Scientist: The target is a bacterial DUF2203 family protein: MPRRHFTPKQANRTLPLVRRIAADILAAGDELRSLGETPPAESVQALRQRIRDLMDELESIGCSWRDWDFETGLVDFPARIDGRPVLLCWRSDEETITWYHTPEGGYAARRPIPADLL

The starting binder is a nanobody, numbered sequentially along its chain: QVQLVESGGGLVQAGGSLRLSCAVSGRTGSIKRTGWFRQAPGKEREFVATIFDILDVTLYADSVKGRFTISRDTAKNMVFLQMNSLKIEDTALYYCAVRIKSDGSSYYDEDDYGYWGQGTQVTVSS

Backbone model:
């Protein structure tokens, strides 16, 4: 099967589902950090597994979790703009997906998606 | 409020192995990631590897991928850098560093790490 690529409109249509998954990931990360200094190993493993399962749900949709600090949540959507492979970039505190970057440039180099593509 | 002490440096022949340790003390529960950086004489400090607290995700500089492994022992508050297949160009002062705040910053930029150790020297001879 070919790898999924999104248009900006397609990515924005998936965002209600992606937003819920991202919120659950962040909540599980917060719960993991709240367990204190010497948490039970089973509790740590269960929460880590929950986060992995949620990240797998994002992958099954075709997008990827990119916030390894587990703070605000970053999700990348594979796309093409002007024929070039890019990543549409969404931070979970943003209402819609309006940014993209090259795979090499990352979040710090993100640029606005051209308005005619939204 | 976090203190870092590196150890395990030394002299080693090219092709050999060395394991660095970083002992972390103080308010360790707020640490988001721990990284290793290195500085060769006359060069800028460069990123080597990092490990994150939630899932133990690891990232490596391209120059060390496949040869170096970062790991941690949470019970002992230790982070390790296993260095295999060492090359003369790996000669450097190696620092561990931690990030405790969450500002949406780059994972490999030394400016995003707030606490640093004093370093341990690794010298690789021919």
């Amino acid at each position: 099967m070919p790898r999924r690529h999104f248009t900006p409109k397609q990515a924005n249509r998936t965002l209600p589902l992606v937003r819920r998954i991202a919120a659950d990931i962040l909540a599980a990360g917060d719960e993991l950090r709240s367990l204190g200094e010497t948490p039970p190993a089973e509790s740590v493993q269960a929460l880590r597994q929950r986060i992995r399962d949620l990240m797998d749900e994002l992958e099954s949709i075709g997008c990827s979790w990119r916030d390894w600090d587990f703070e605000t949540g970053l999700v990348d959507f594979p796309a093409r703009i002007d024929g070039r492979p890019v990543l549409l970039c969404w931070r979970s505190d943003e209402e819609t997906i309006t940014w993209y970057h090259t795979p090499e440039g990352g979040y710090a180099a993100r640029r606005p998606i051209p308005a005619d593509l939204l | 409020q976090v203190q870092l002490v590196e150890s395990g440096g030394g002299l080693v022949q090219a092709g050999g192995s060395l394991r660095l340790s970083c002992a972390v003390s103080g308010r360790t529960g707020s640490i988001k990631r721990t990284g290793w950086f290195r500085q060769a004489p006359g060069k800028e400090r460069e990123f080597v590897a990092t490990i994150f607290d939630i899932l133990d995700v690891t990232l490596y500089a391209d120059s060390v991928k496949g040869r170096f492994t970062i790991s941690r022992d949470t019970a002992k508050n230790m982070v390790f850098l296993q260095m295999n297949s060492l090359k003369i160009e790996d000669t450097a002062l190696y620092y561990c560093a931690v990030r405790i705040k969450s500002d949406g910053s780059s994972y490999y930029d030394e400016d995003d790490y707030g606490y640093w150790g004093q370093g341990t020297q690794v010298t690789v001879s021919s």

How does it sit?

Colleague: Every structure and outcome here is computed, with no experimental confirmation. The binder's CDR2 lies against target helices and a loop. Its Ile54 and Leu55 share target Phe70, Phe52 and Val57 touch target Trp68, and Asp53 and Asp56 form salt bridges with target Arg33 and Arg48, respectively. Binder Arg33 in CDR1 and Arg99 in CDR3 pair with target Asp69, and Arg99 also reaches target Glu71.

Scientist: Would Ile54Leu with Ser102Pro make the binder better?

Colleague: Probably not; it looks worse. Leu54 keeps most of isoleucine's contacts but leaves target Gly29, while Pro102 in CDR3 only grazes target Glu71. Binder Lys32 and Asp53 also lose their hold on target Arg33, which may explain the drop.

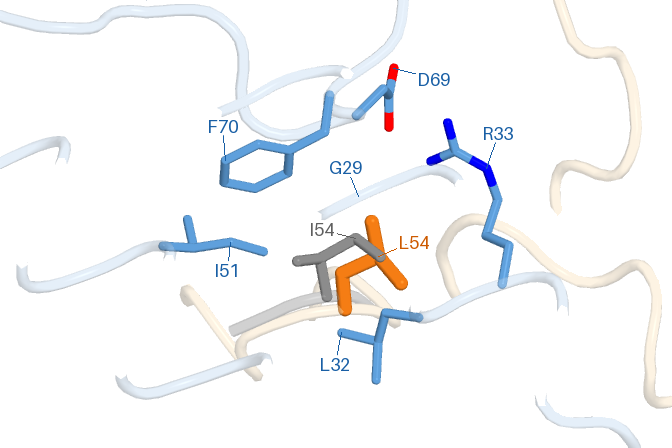
Ile54Leu near target Leu32, Arg33 and Phe70, with the old side chain gray, the new one orange and target residues blue. In every panel, a dashed line is a polar contact in that particular model; some don't hold up in repeat predictions, and the text doesn't count them.

Scientist: Is Ile54Leu with Ser102Arg predicted to bind more strongly?

Colleague: No, it appears to bind more weakly. Arg102 gains a salt bridge to target Asp30 but sits near the like charge of target Arg33. The same Lys32 and Asp53 contacts disappear, so the shared leucine is a suspect, though it is never tested alone.

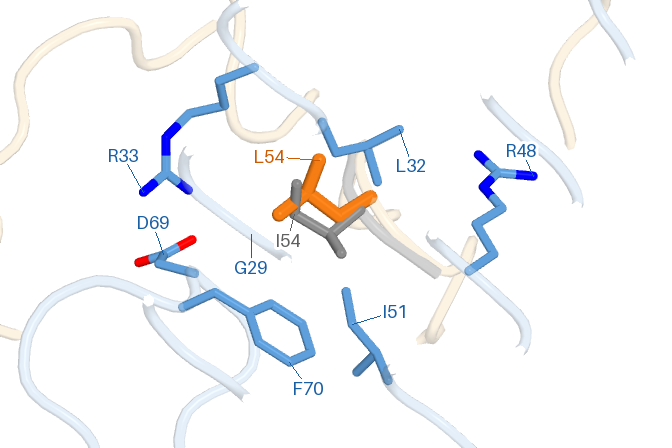
Ile54Leu among target Leu32, Arg33, Arg48 and Phe70.

Scientist: Would you expect Lys32Arg with Asp56Glu to help engage the target?

Colleague: Yes, it should help. Binder Arg32 stays beside target Arg33 and adds a salt bridge to target Glu71. Glu56 keeps the bridge to target Arg48 and now lies against that side chain too. Both mutations preserve charge while extending reach, and either could be responsible. This candidate becomes the parent sequence.

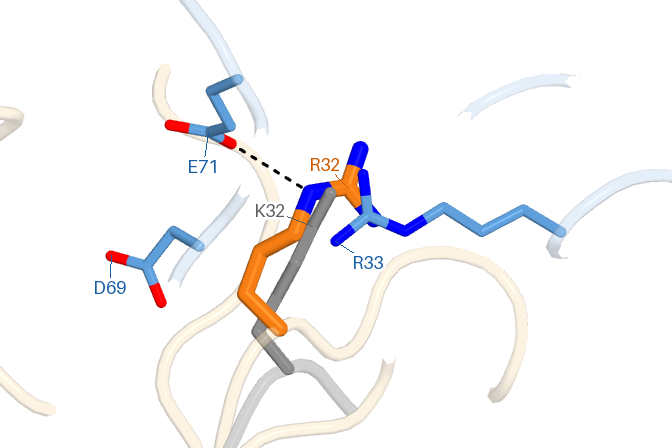
Lys32Arg beside target Arg33, Asp69 and Glu71.

Scientist: Would Asp53Thr with Tyr107His tighten or loosen the grip?

Colleague: Neither, likely. Thr53 keeps a backbone hydrogen bond with target Arg48 but cannot bridge to target Arg33. Binder Tyr107 in CDR3 hydrogen-bonds to target Asp67 and touches Thr72 and Leu74, whereas histidine finds no lasting partner. Binder Leu55 gains target Trp68, but the contacts don't fully explain the tie. Neither mutation is kept.

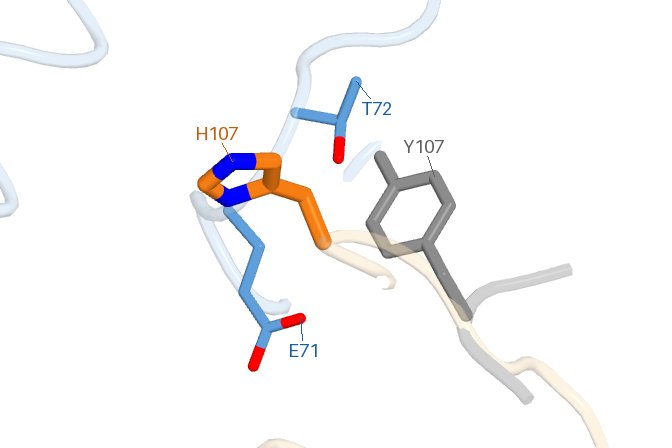
Tyr107His near target Glu71 and Thr72, with the old binder laid onto the new pose.

Scientist: Is the candidate with Val57Thr and Ser106Asp a stronger binder?

Colleague: Yes, it is predicted to be stronger, and it becomes the parent sequence. Thr57 touches target Trp68 as the similarly shaped valine does, and position 106 in CDR3 has no steady partner either way. The contacts leave this gain unexplained.

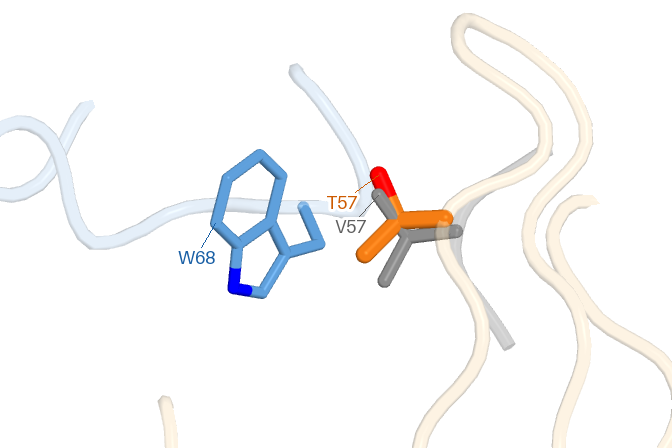
Val57Thr next to target Trp68.

Scientist: Do Arg99Asn and Ser102Tyr make the association less stable?

Colleague: Yes, the modelled association becomes less stable. Arg99 only skims target Asp69 and Glu71 in this parent, but the short, neutral asparagine loses touch altogether. Tyr102 leans on both acids in place of serine's backbone hydrogen bond with Glu71, and binder Asp53 loses its bridge to target Arg33. A ring may be a poor substitute for polar pairing here.

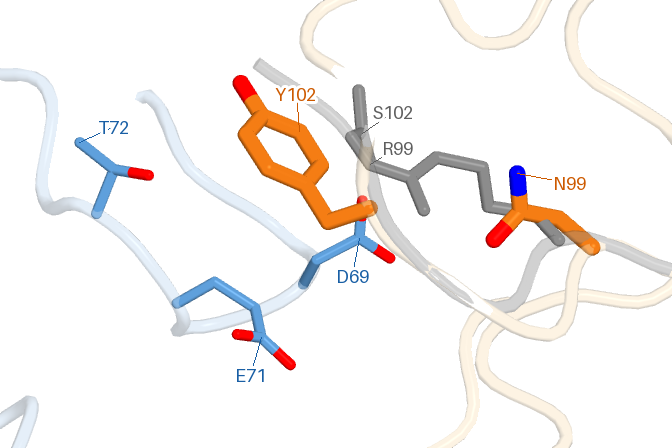
Ser102Tyr and Arg99Asn near target Asp69, Glu71 and Thr72.

Scientist: Would Arg33Ser with Ser105Phe make the binder better?

Colleague: Probably, yes. Serine at 105 in CDR3 has no steady contact, while phenylalanine settles against target Asp67, Thr72, Leu74 and Tyr107. Binder Ser33 gives up the salt bridge to target Asp69, which binder Arg32 and Ser102 now touch, and the Arg32 and Asp53 contacts with target Arg33 go. Burying the ring plausibly outweighs those losses, though removing the arginine may contribute. Both mutations join the parent sequence.

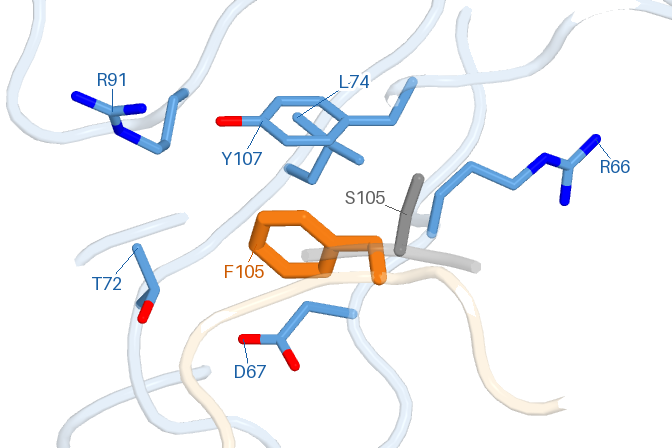
Ser105Phe among target Asp67, Thr72, Leu74 and Tyr107.

Scientist: On this parent, is Ile54Leu with Ser102Pro predicted to bind more strongly?

Colleague: No, it appears comparable, so the parent stays. Leu54 adds target Leu32, while Pro102 trades a hydrogen bond to target Glu71 for simple contact and leaves Asp69. The contacts with target Arg33 that this pair disrupted earlier are already absent, which may be why it now costs nothing.

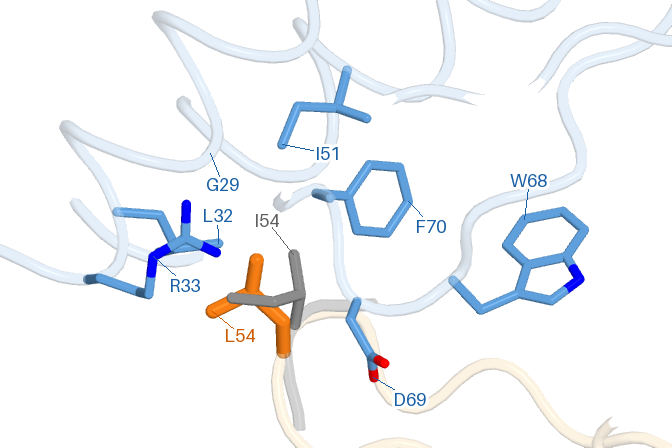
Ile54Leu near target Leu32, Trp68 and Phe70.

Scientist: Would you expect Phe52Tyr with Thr57Leu to help engagement?

Colleague: No, it should hinder engagement badly. Both positions still touch target Trp68, and Tyr52 adds target Asp69. However, binder Asp53 and Ile54 lose their backbone hydrogen bonds with target Arg48, and binder Arg32 loses its packing against target Glu71. The extra bulk may push CDR2 out of place.

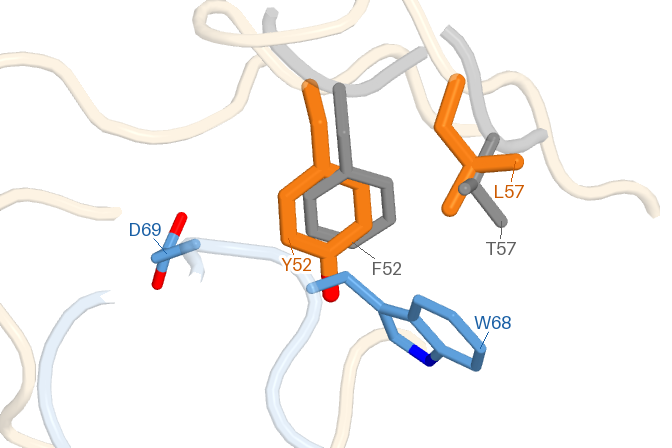
Phe52Tyr and Thr57Leu beside target Trp68 and Asp69.

Scientist: Would Arg32Met with Phe52Leu tighten or loosen the grip?

Colleague: Loosen it considerably, by the prediction. Met32 still lies against target Asp69 and Glu71 but has no charge for the salt bridge. Leu52 meets target Trp68 without an aromatic face, and binder Phe105 slips off target Asp67 and Thr72. Simply touching the same residues seems insufficient.

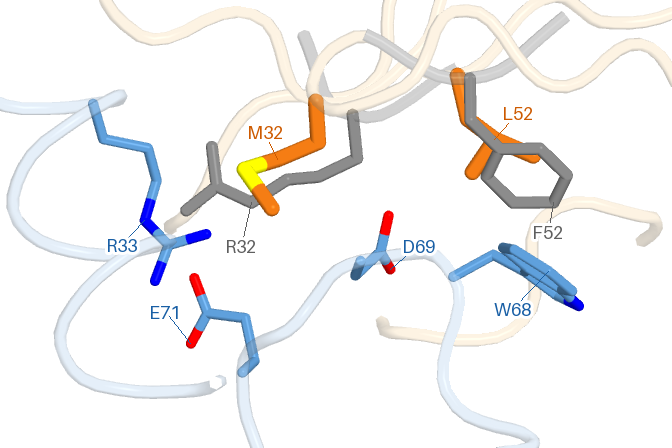
Arg32Met and Phe52Leu near target Trp68, Asp69 and Glu71.

Scientist: Is the candidate with Arg99Gln and Phe105Leu a stronger binder?

Colleague: No, it is predicted to be much weaker. Gln99 loses this parent's salt bridge to target Asp69, and Leu105 keeps only target Tyr107 from the ring's contacts. Binder Arg32 shifts its bridge from target Glu71 to Asp69, and binder Lys101 pairs with Glu71, but that apparently fails to compensate.

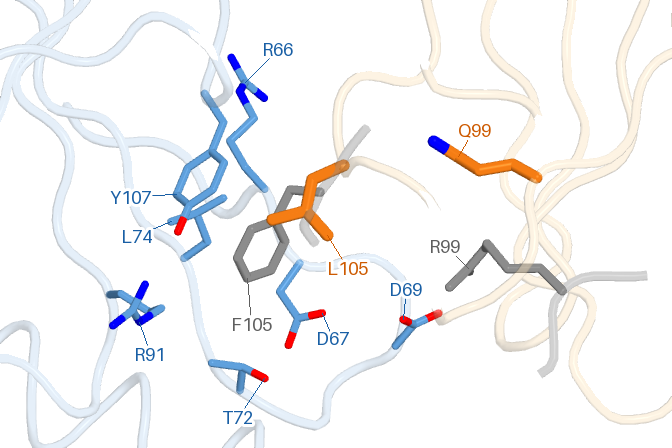
Phe105Leu and Arg99Gln near target Asp69, Leu74 and Tyr107.

Scientist: Do Phe52Leu and Glu56Trp make the association less stable?

Colleague: Yes, predicted stability falls. Leu52 again stays on target Trp68. Trp56 rests against target Arg48 but cannot replace glutamate's salt bridge, and binder Asp53 loses its backbone hydrogen bond there. That arginine seems to suit an acidic partner, though the leucine may share the blame.

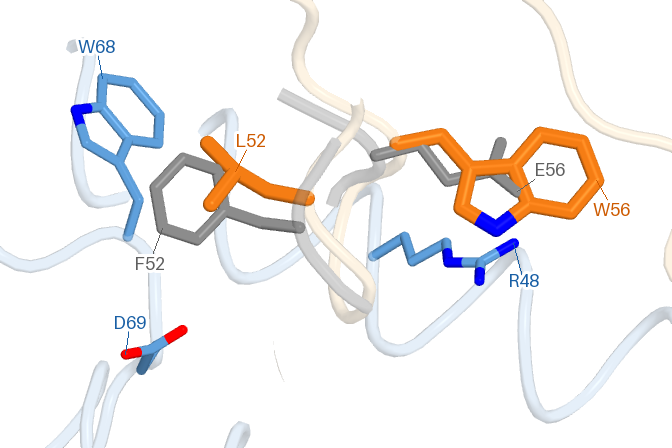
Phe52Leu and Glu56Trp near target Arg48, Trp68 and Asp69.

Scientist: Would Phe52Val with Phe105Asn make the binder better?

Colleague: Probably not; it looks far worse. Val52 still reaches target Trp68, but the small, polar Asn105 retains only target Leu74. Removing both rings probably leaves too little nonpolar surface buried.

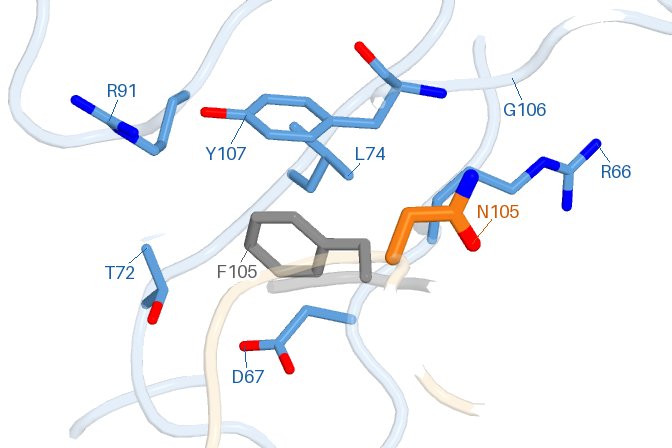
Phe105Asn among target Asp67, Thr72, Leu74 and Tyr107.

Scientist: Is Leu55Arg with Arg99Gln predicted to bind more strongly?

Colleague: No, it appears to bind far more weakly, and its placement is too uncertain to read contacts from. In the parent, Leu55 nestles against target Arg48, Ile51 and Phe70, and Arg99 pairs with target Asp69. A positive charge in that largely nonpolar spot beside Arg48 could be disruptive, as could losing the salt bridge.

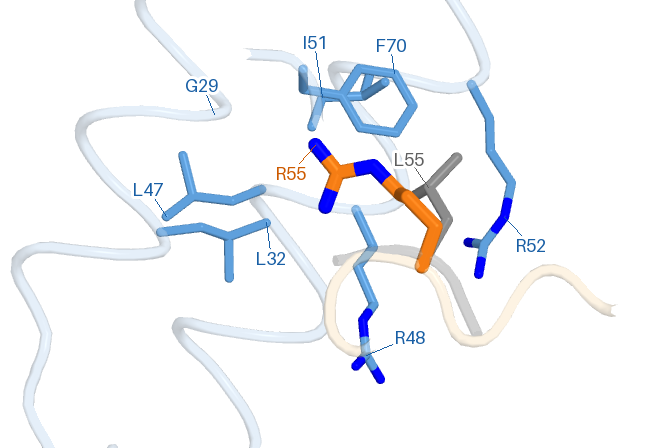
Leu55Arg near target Arg48, Ile51 and Phe70, with the variant laid onto the earlier design's pose.

Scientist: Would you expect Arg32Leu with Phe105Trp to help engagement?

Colleague: No, it should be a major hindrance. Binder Leu32 touches target Asp69 and Glu71 but, like methionine, forms no salt bridge. Trp105 keeps only target Tyr107, and the binder's own Tyr107 loses its hydrogen bond to the backbone of target Trp68. The larger ring may not fit where phenylalanine does.

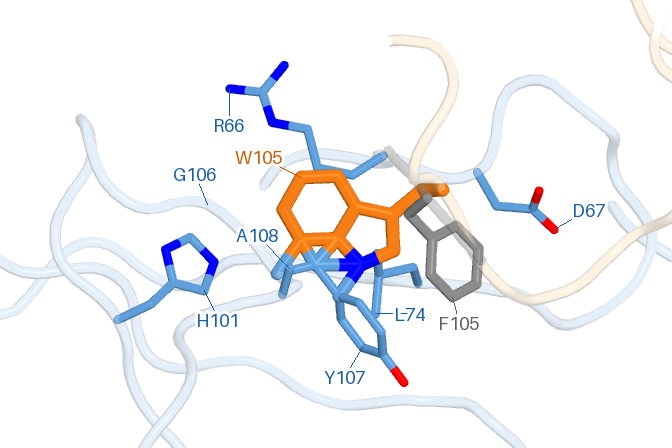
Phe105Trp near target Asp67, Leu74 and Tyr107.

Scientist: Would Leu55Trp with Tyr107Arg tighten or loosen the grip?

Colleague: It is expected to loosen it sharply. Trp55 keeps leucine's partners and adds target Arg52, Met55 and Trp68. Binder Arg107 bridges to target Asp69 but abandons tyrosine's packing and backbone hydrogen bond at Trp68. Crowding at 55 or the lost tyrosine could be responsible; a broader footprint doesn't guarantee a better fit.

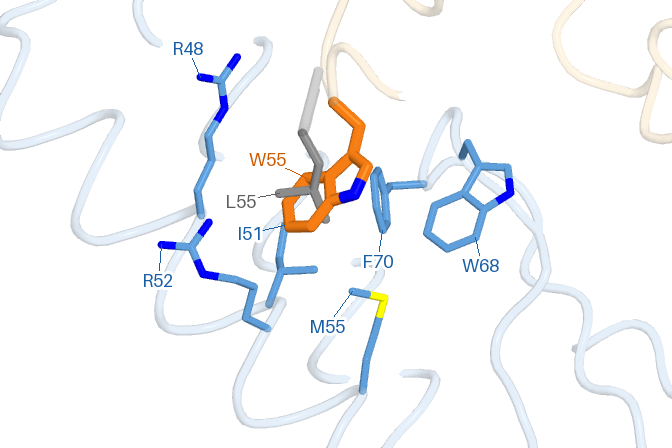
Leu55Trp among target Arg48, Ile51, Arg52, Met55, Trp68 and Phe70.

Scientist: Is the candidate with Phe52Leu and Phe105Leu a stronger binder?

Colleague: No, it is predicted to be weaker. Leu52 stays on target Trp68, and Leu105 holds target Asp67, Leu74 and Tyr107 but misses Thr72. The loss is milder than with valine and asparagine at these positions, suggesting that leucines partly stand in for the rings.

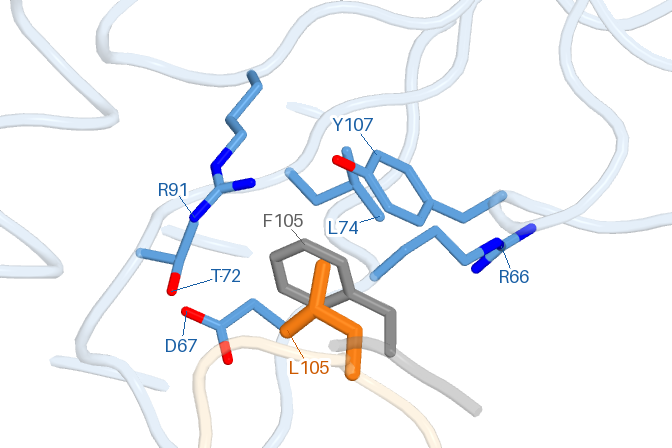
Phe105Leu beside target Asp67, Thr72, Leu74 and Tyr107.

Scientist: Do Arg99Asn and Ser102Phe make the association less stable?

Colleague: Yes, much less stable in the model. Asn99 loses the bridge to target Asp69. Phe102 merely brushes target Glu71 and Thr72, where serine touches Asp69 and hydrogen-bonds to Glu71. These acidic residues probably gain little from a nonpolar ring.

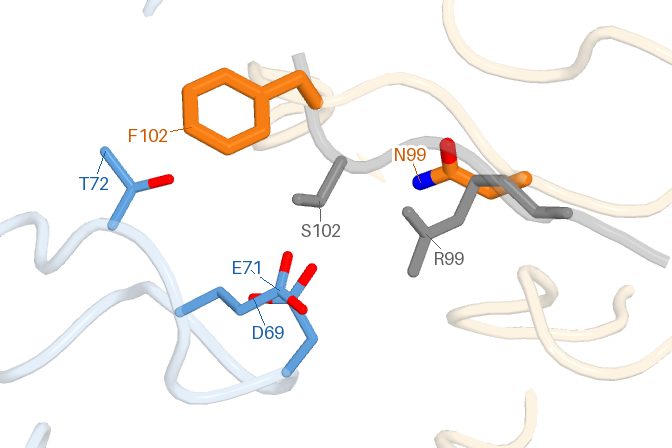
Ser102Phe and Arg99Asn near target Asp69, Glu71 and Thr72.

Scientist: Which design comes out best overall?

Colleague: The one carrying Lys32Arg, Arg33Ser, Asp56Glu, Val57Thr, Ser105Phe and Ser106Asp. It is predicted to bind far better than the start, with a confidently modelled interface: QVQLVESGGGLVQAGGSLRLSCAVSGRTGSIRSTGWFRQAPGKEREFVATIFDILETTLYADSVKGRFTISRDTAKNMVFLQMNSLKIEDTALYYCAVRIKSDGFDYYDEDDYGYWGQGTQVTVSS

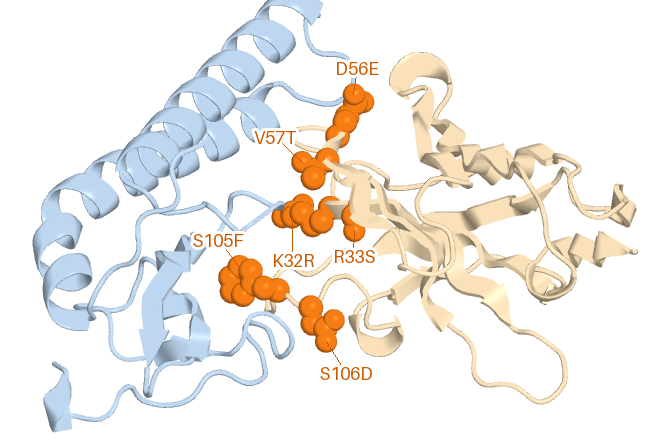
The whole final complex, with the target pale blue, the binder pale orange and side chains that differ from the start as orange spheres.

Scientist: So what does this target want from a binder?

Colleague: The predictions favor positive charge facing target Asp69 and Glu71, supplied by binder Arg99 and Arg32, with a small polar residue at 102. They favor glutamate at binder 56 against target Arg48, which also shares backbone hydrogen bonds with binder 53 and 54.

The packing should be snug: binder Ile54 and Leu55 on target Phe70, binder Phe52, Thr57 and Tyr107 around target Trp68, and binder Phe105 against target Asp67, Thr72, Leu74 and Tyr107.

The predictions argue against neutralizing binder 32, 56 or 99, replacing either phenylalanine, enlarging 55, or putting a ring at 102. Since every mutation comes in a pair, these preferences are inferences, firmest where several candidates agree.